Engineer: Two sequences to start from, the target and the design that every change builds on.
Target, a PARP-type domain-containing protein from Ktedonobacterales: MSTQCEWCGALLPGESSCQAIHEDLLNFEALNSIPHSIHFLHVTCFLIQHNRYSAEGLAWARSMLATNLKEGMTEEEHFRSLRTSEKTTSSSKRTWNFYRGADEAPLPKIVWTRTIVTIYPHIHDPRMYNEHVRQWSRSTLQDMIEQKVGVAYVED
Starting design, a 78-residue minibinder: MSEKYRLISQLDLFGMNETAGYYTKEQALSIIENWKKKLKLLGITNFEIEIDEEKKEITFTVYDEEEDEEYTFIFRRR

A model of the two together, with the target as the first chain:
């Protein structure tokens, strides 16, 4: 029997879950020295597609996907982007909630072109894993752009 | 296995502690070595590793001298 994830819409075989797949990906990454930029893209897409961000956090996440998908970005540049982001998003400096709270209504559901289940077949081949995480990230960003999700509030 | 280590610290250092597995001692130490390589890209090179068989812990301590901060990561087994 398969089930459909209520958040990302993935069709899950048997008794698996997106959370369990996410944890398997994390273990694969830790044991295979997967670049941190790839790890970041995976976690960000997972959190976006499972409605874990507040509206403001979602805008941040979209911006970070766009930054970290630029062609030719090095691991050093990736880490610089994280350290730069931390200067304004750390809990001591921000005035808004990063993650969706229990009392917040869920953000509108998005139809996702690719979900975490497309990554799972590749956890035995780091090169294919990295490429498919990038593909997942690009499709996530494009779906958000097309559906106008994660747009910062503009006063003017 | 009953002697597998799990990361139990809650400190966040750029998401590097986002792992949920159970690891052999050799695997946990390999993960720490990979973290050291990534931290060096941030300019962080001051590290300590302590293996305490009585507490059943492997402790990795990171000193960010430029920010005057210390981060501690603990792998623990049953």
């Amino acid at each position: 029997m398969s089930t459909q994830c209520e958040w990302c819409g993935a069709l899950l075989p048997g008794e698996s879950s997106c959370q369990a797949i996410h944890e398997d990906l994390l273990n694969f990454e830790a044991l295979n020295s997967i670049p941190h930029s790839i790890h970041f893209l995976h976690v960000t897409c997972f959190l976006i597609q499972h409605n874990r961000y507040s509206a403001e956090g979602l805008a941040w996440a979209r911006s970070m996907l766009a930054t970290n998908l630029k062609e030719g970005m090095t691991e050093e540049e990736h880490f610089r982007s994280l350290r730069t982001s931390e200067k304004t998003t750390s809990s001591s400096k921000r005035t808004w909630n990063f993650y969706r709270g229990a009392d917040e209504a869920p953000l509108p559901k998005i139809v996702w072109t690719r979900t975490i289940v497309t990554i799972y077949p590749h956890i035995h081949d780091p090169r294919m894993y990295n490429e498919h995480v990038r593909q997942w990230s690009r499709s996530t960003l494009q779906d958000m752009i097309e559906q106008k999700v994660g747009v910062a509030y503009v006063e003017d | 296995m009953s002697e597998k280590y799990r990361l139990i610290s809650q400190l966040d250092l750029f998401g590097m502690n986002e792992t949920a597995g159970y690891y052999t001692k050799e695997q946990a130490l390999s993960i720490i070595e990979n973290w050291k390589k990534k931290l060096k890209l941030l300019g962080i090179t001051n590290f300590e590793i302590e293996i305490d068989e009585e507490k059943k812990e492997i402790t990795f301590t990171v000193y960010d001298e430029e920010e005057d901060e210390e981060y501690t990561f603990i792998f623990r087994r049953r």
Where does the binder sit?

Analyst: It sits on a mostly helical face of the target. One helical stretch offers L26, N27, A30, L31, H39 and V43; another offers E75, E76, F79, L82 and R83. H36 lies between them, with S33 in a nearby loop. The binder reaches this face with a loop, residues 14 to 23, and its first helix, where Q27, I31, N34, K38, L41 and L42 face the target. D64, on a strand, forms a salt bridge with the target's R83.

All of this is computed, not measured: a model predicts each variant's structure, and the binding changes reflect how that same model rates the interface.

Engineer: Does the binder bind the target better with E18→D and N34→V?

Analyst: No, worse, by prediction. In the loop, E18 hydrogen-bonds to the target's H39 and packs against H39 and V43. D18 keeps the hydrogen bond but trades V43 for L26. On the helix, N34 hydrogen-bonds to the target's S33, and V34 hardly meets it. Valine's side chain cannot hydrogen-bond, which may be part of the cost, though the mutations are not separated. The starting design remains the working design.

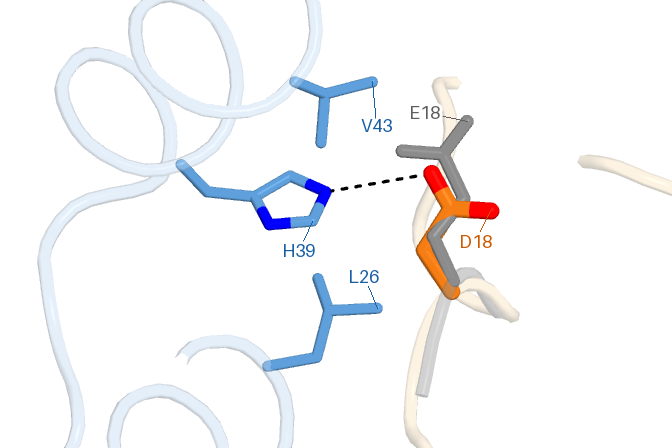
E18→D near the target's L26, H39 and V43, with the old side chain in gray, the new one in orange and the target's residues in blue. The close-ups each come from a single predicted structure, whose polar contacts are dashed; only those that persist from model to model count as bonds in the text.

Engineer: Should the mutant with E18→R and L42→V be considered a gain-of-binding variant?

Analyst: Yes, it is predicted to gain binding. R18 gives up the hydrogen bond to the target's H39 and lies against L26 and V43 instead. On the helix, V42 still packs on the target's F79 and now meets R83 too. Arginine's long side chain may suit the L26 and V43 surface, but the gain belongs to the pair. Both mutations enter the working design.

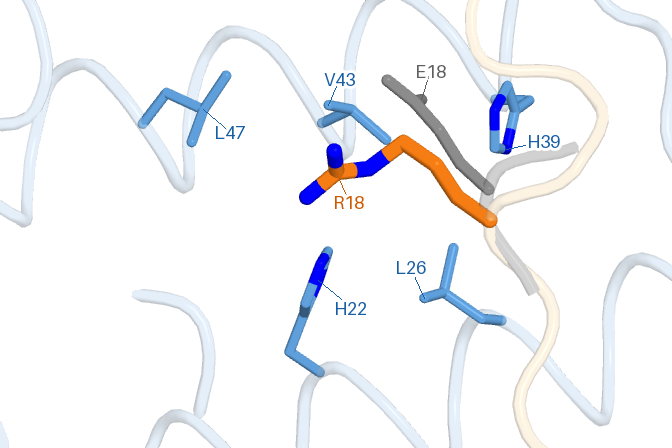
E18→R beside the target's H22, L26, H39, V43 and L47.

Engineer: Characterise the effect of Q27→N and I31→V on binding to the target.

Analyst: Unfavourable: predicted binding suffers. Both positions are on the first helix, and both keep their partners: N27 still packs on the target's L31, and V31 on A30. Each new side chain is shorter, so the packing may be less complete, though the contacts show little of that. V42 also loses R83. Neither mutation is kept.

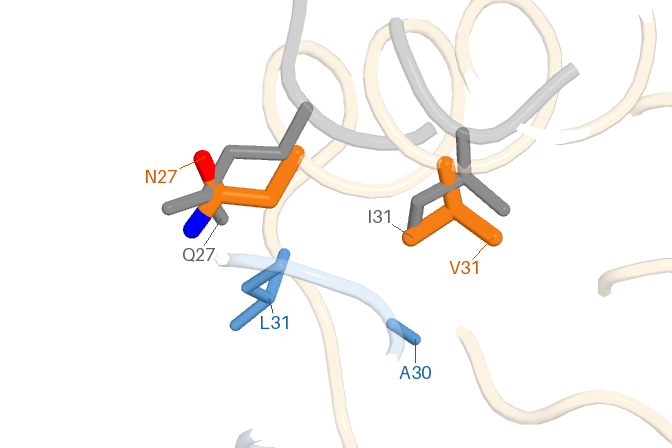
Q27→N and I31→V near the target's A30 and L31.

Engineer: Does the binder bind the target better with I31→V and N34→Q?

Analyst: No, much worse, as modelled. V31 now only grazes the target's A30, where I31 packs firmly. Q34 looks busier than N34: its side chain hydrogen-bonds to the backbone of A30 and packs on S33. That extra polar contact evidently doesn't rescue the mutant. Losing isoleucine's bulk against A30 may contribute, but Q34 could be at fault too. The working design stands.

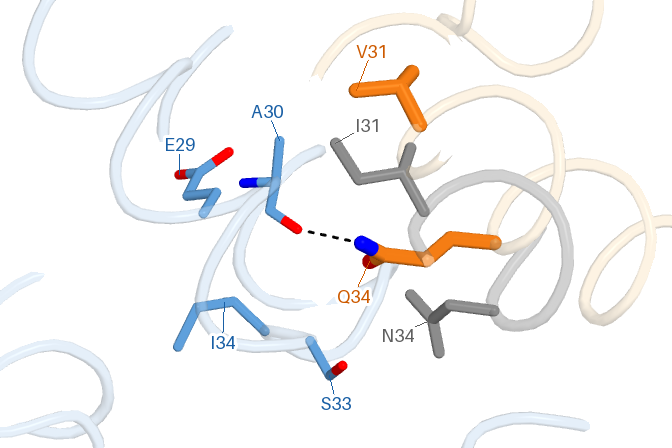
I31→V and N34→Q near the target's E29, A30, S33 and I34.

Engineer: Should F14→H with Y23→W be considered a gain-of-binding variant?

Analyst: No, it is expected to lose a great deal of binding. In the loop, F14 packs on the target's F79, L82, R83 and E86, and its backbone hydrogen-bonds to H36. H14 drops most of that, keeping E86 and finding W60. W23 gives up Y23's hydrogen bond to the target's N27 but packs on N27, A30 and L31. Histidine is smaller and more polar than phenylalanine, a likely handicap at position 14, though W23 may also hurt. Neither mutation is kept.

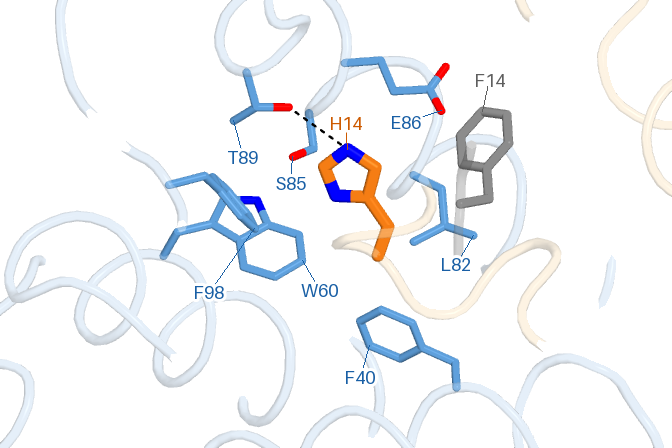
F14→H, with the old binder laid onto the new pose, near the target's F40, W60, L82, S85, E86, T89 and F98.

Engineer: Characterise the effect of R18→F and E67→W on binding to the target.

Analyst: Unfavourable: the model expects weaker binding. F18 still packs on the target's L26 but leaves V43. W67, in a loop, packs on the target's R83 and K87, which E67 only brushes. Elsewhere, F14 loses L82 and L41 loses F79. Phenylalanine lacks arginine's charge and reach, a possible reason, but the pair isn't separated. R18 and E67 stay.

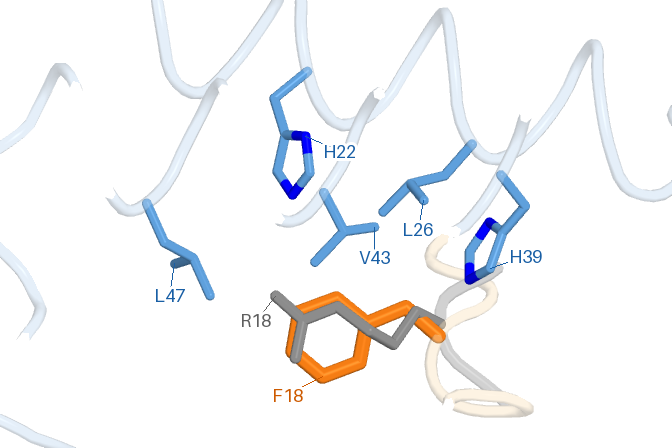
R18→F beside the target's H22, L26, H39, V43 and L47.

Engineer: Does the binder bind the target better with K38→R and L41→P?

Analyst: No, far worse, by prediction. On the helix, R38 keeps the side-chain hydrogen bond to the backbone of the target's I34 and the packing on F79, but leaves H36. L41 packs on F79, whereas P41 only skims E76. Proline tends to disrupt helices, so it is the likelier culprit. The working design is unchanged.

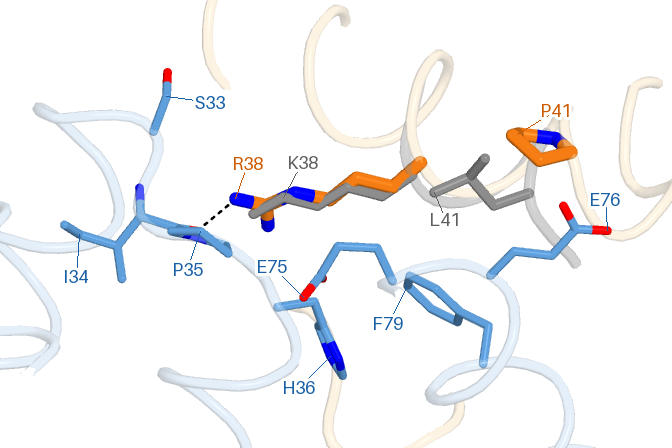
K38→R and L41→P near the target's S33, I34, P35, H36, E75, E76 and F79.

Engineer: Should A20→S with K38→R be considered a gain-of-binding variant?

Analyst: No, predicted binding is neutral. S20, in the loop, keeps the target's E23 and adds L26. R38 retains all of K38's contacts with I34, H36 and F79. Arginine and lysine are both long and positively charged, which may be why the swap passes quietly. That adds to the suspicion of P41 in the previous mutant. With nothing gained, neither mutation is carried forward.

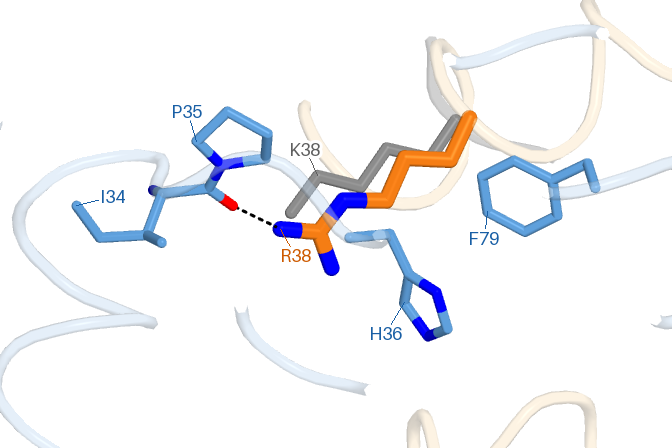
K38→R near the target's I34, P35, H36 and F79.

Engineer: Characterise the effect of L41→Y and D64→F on binding to the target.

Analyst: Unfavourable: predicted binding suffers badly. Y41 leaves the target's F79 and packs on E75. F64 rests on the target's R83 but cannot form D64's salt bridge with it. K38 also loses its packing on H36 and F79. Tyrosine's larger, more polar side chain may fit poorly beside F79, while the lost charge pair is another candidate. L41 and D64 stay.

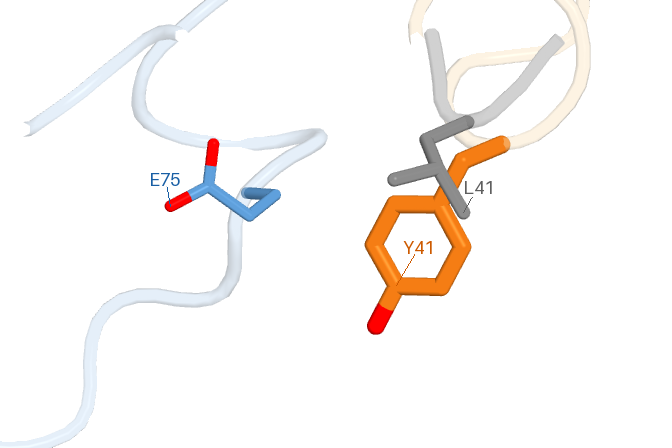
L41→Y, with the old binder laid onto the new pose, near the target's E75.

Engineer: Does the binder bind the target better with M16→L and K38→D?

Analyst: Yes, better, according to the model. L16, in the loop, only grazes the target's H36, just as M16 does. D38 gives up K38's hydrogen bond to the backbone of I34 and its packing on H36, keeping only F79. A20 gains L26, but the direct contacts don't explain the improvement. Both mutations join the working design.

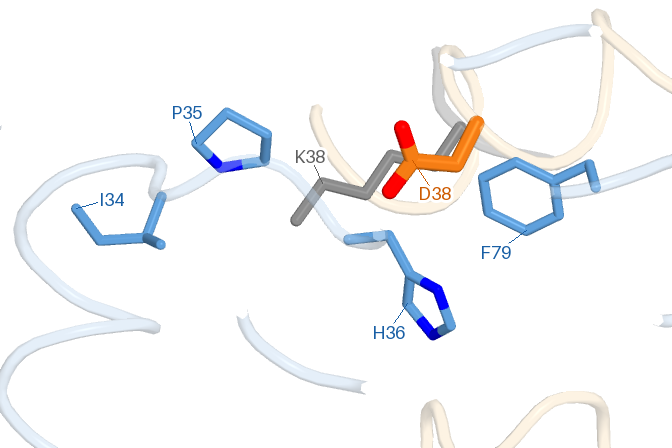
K38→D near the target's I34, P35, H36 and F79.

Engineer: Should D38→K, which restores the lysine but leaves L16 in place, be considered a gain-of-binding variant?

Analyst: No, it is predicted to lose binding. K38 packs on the target's H36 as well as F79, yet the mutant does worse. As a single mutation, this isolates the preference: with L16 present, aspartate beats lysine at 38. The contacts don't say why; if anything, they point the other way. D38 stays.

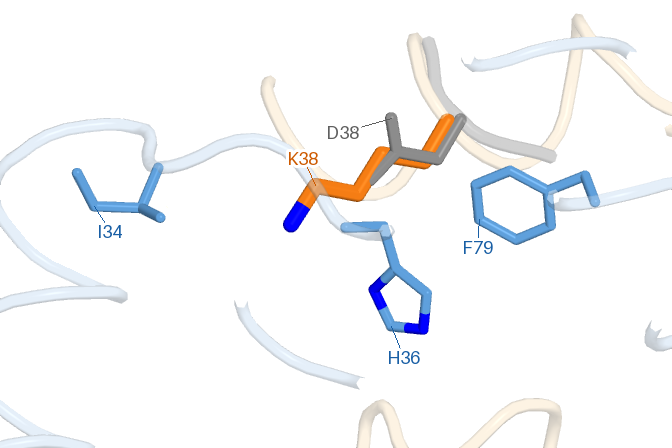
D38→K near the target's I34, H36 and F79.

Engineer: Characterise the effect of Y23→F on binding to the target.

Analyst: Favourable: predicted binding improves, and this mutation acts alone. Y23 hydrogen-bonds to the target's N27 and packs on A30 and L31. F23 loses the hydrogen bond but keeps the packing. A less polar ring probably suits the greasy A30 and L31 surface better. Nearby, R18 gains a hydrogen bond to the target's Y99, and A20's backbone gains one to N27. F23 enters the working design.

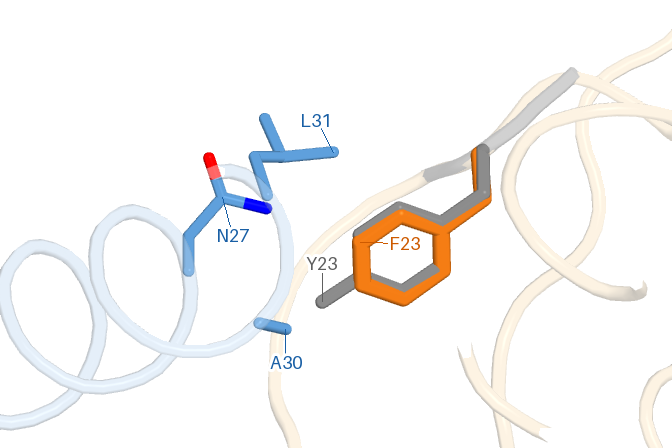
Y23→F near the target's N27, A30 and L31.

Engineer: Does the binder bind the target better with R18→Q and F23→H?

Analyst: No, far worse, as computed. Q18 loses both the packing on the target's V43 and the hydrogen bond to Y99. H23 merely grazes N27 and L31, where F23 packs on A30 and L31. Both replacements are smaller, and histidine is more polar than phenylalanine, so weaker packing is a plausible cause. The shares can't be divided. R18 and F23 stay.

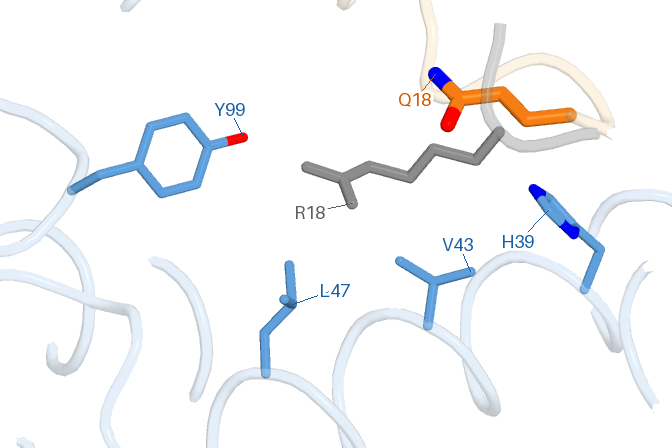
R18→Q near the target's H39, V43, L47 and Y99.

Engineer: Should I44→V with Y71→E be considered a gain-of-binding variant?

Analyst: No, a large loss of binding is predicted. V44, in a loop, brushes the target's R83 much as I44 does. Position 71, on a strand, has no steady target contact before or after. F14 does lose F79, and R18 its hydrogen bond to Y99. Putting a charge in place of tyrosine may disturb the binder's own fold, but the contacts can't confirm it. Neither mutation is kept.

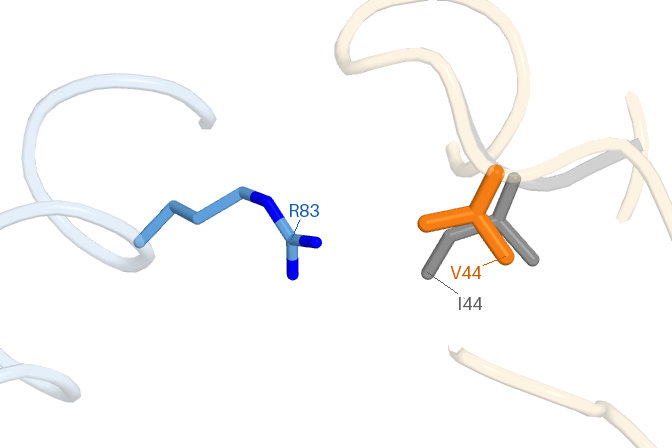
I44→V near the target's R83.

Engineer: Characterise the effect of G21→T and V42→T on binding to the target.

Analyst: Unfavourable: binding is expected to drop sharply. G21, in the loop, lightly touches the target's N27, and T21 loses even that. T42 still packs on F79. Around them, F14 loses F79, and A20 loses L26 and its backbone hydrogen bond to N27. Threonine's added bulk at 21 may shift the loop, though T42 is not cleared. The working design holds.

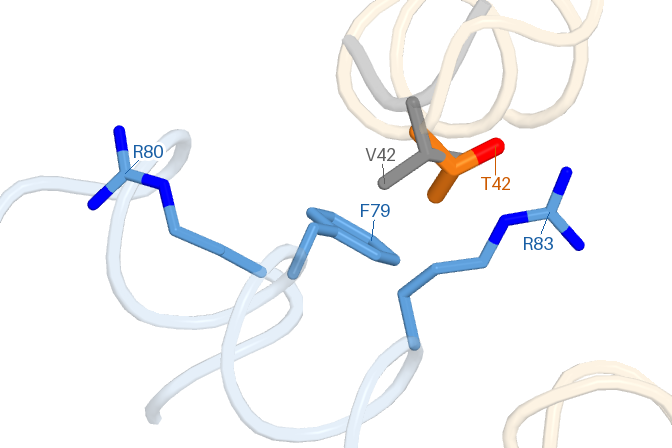
V42→T near the target's F79, R80 and R83.

Engineer: Does the binder bind the target better with R18→V and F23→V?

Analyst: No, much worse, by prediction. V18 packs on the target's L26 and H39, with a backbone hydrogen bond to H39, but loses V43 and Y99. V23 barely reaches L31 and leaves A30. Valine is much smaller than phenylalanine and has no ring, so position 23 probably loses packing. V18 may contribute as well. Both mutations are dropped.

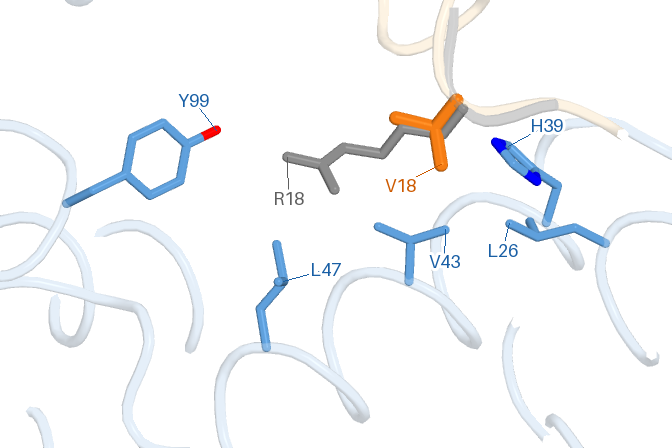
R18→V near the target's L26, H39, V43, L47 and Y99.

Engineer: Should A20→M with I44→A be considered a gain-of-binding variant?

Analyst: No, it is predicted to lose binding. M20 keeps A20's packing on the target's E23 and L26 and its backbone hydrogen bond to N27. A44 loses I44's light touch on R83. Methionine's extra bulk may crowd the loop, but the contacts don't settle which mutation costs more. A20 and I44 stay.

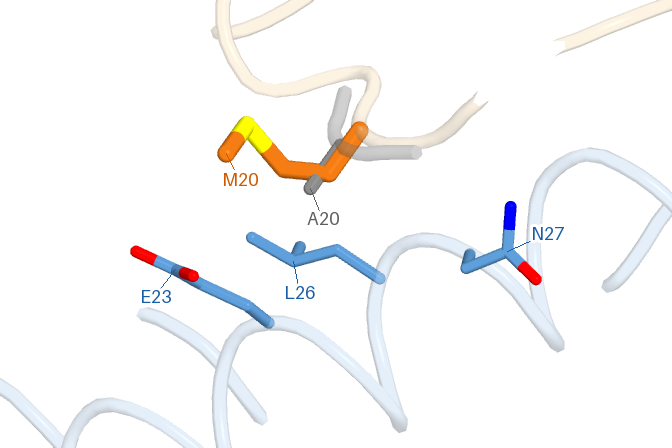
A20→M near the target's E23, L26 and N27.

Engineer: Characterise the effect of E66→I and E67→W on binding to the target.

Analyst: Neutral: predicted binding is essentially unaltered. In this loop, E66 forms a salt bridge with the target's R83, and E67 one with K93. I66 and W67 both pack on R83 instead. New packing may offset the lost charge pairs. The glutamates stay, since nothing is gained.

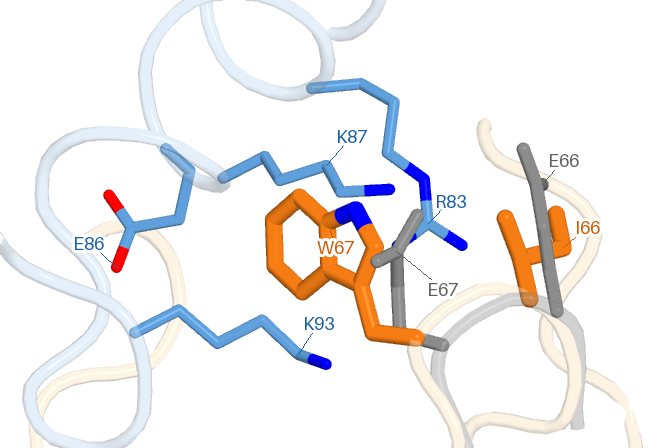
E66→I and E67→W near the target's R83, E86, K87 and K93.

Engineer: Does the binder bind the target better with D38→F and L41→S?

Analyst: No, far worse, the model predicts. F38 packs on the target's H36 and F79, more than D38 manages. S41, however, loses all of L41's packing on E75, E76 and F79. The loop suffers too: F14 and G15 lose their backbone hydrogen bonds to H36 and H39. Serine is small and polar, a poor stand-in for leucine, though F38 may share the blame. Neither mutation is kept.

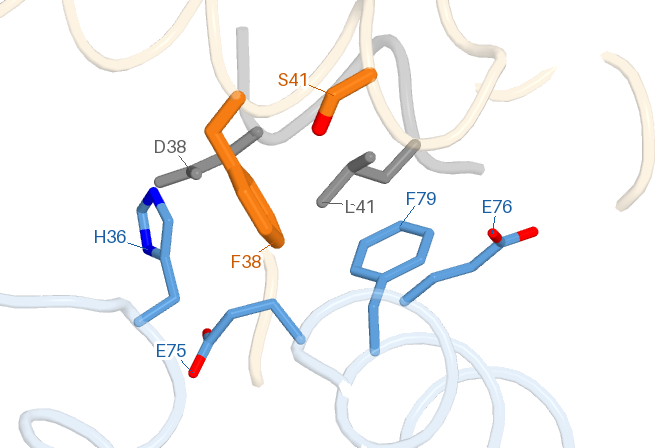
D38→F and L41→S near the target's H36, E75, E76 and F79.

Engineer: Which design is the overall best?

Analyst: The working design, carrying E18→R, L42→V, M16→L, K38→D and Y23→F. It is predicted to bind far better than the starting design.
Final design: MSEKYRLISQLDLFGLNRTAGYFTKEQALSIIENWKKDLKLVGITNFEIEIDEEKKEITFTVYDEEEDEEYTFIFRRR

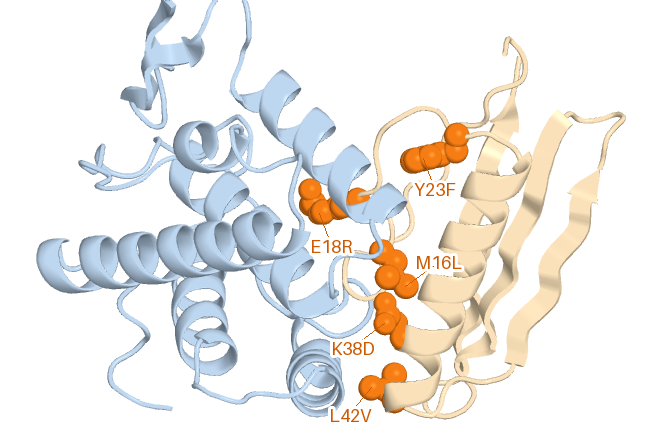
The whole final complex, with the target in pale blue, the binder in pale orange and the side chains that differ from the start as orange spheres.

Engineer: What does this target want from a binder?

Analyst: The predictions favor an aromatic, nonpolar anchor at 23, against the target's A30 and L31. Phenylalanine beats tyrosine there in a clean comparison; tryptophan, histidine and valine all appear in losing pairs. F14 fills a similar role by F79, L82 and R83, and its one replacement, histidine, also fares badly in a pair.

On the helix, keep leucine at 41, against E75, E76 and F79: proline, tyrosine and serine each accompany a large loss. I31 and V42 add nonpolar packing, and valine at 31 appears only in losing pairs. At 38, aspartate beats lysine directly, for reasons the contacts leave open.

Arginine at 18 is favored near V43 and Y99, though every test of it comes with a partner. Small residues suit the loop at 20 and 21: serine at 20 is tolerated, while methionine at 20 and threonine at 21 sit in losing pairs. D64 pairs its charge with R83 and is best left alone, whereas E66 and E67 look replaceable together.

Avoid judging a mutation by its contacts alone. Q34 and K38 both gain contacts in mutants that are predicted to bind worse.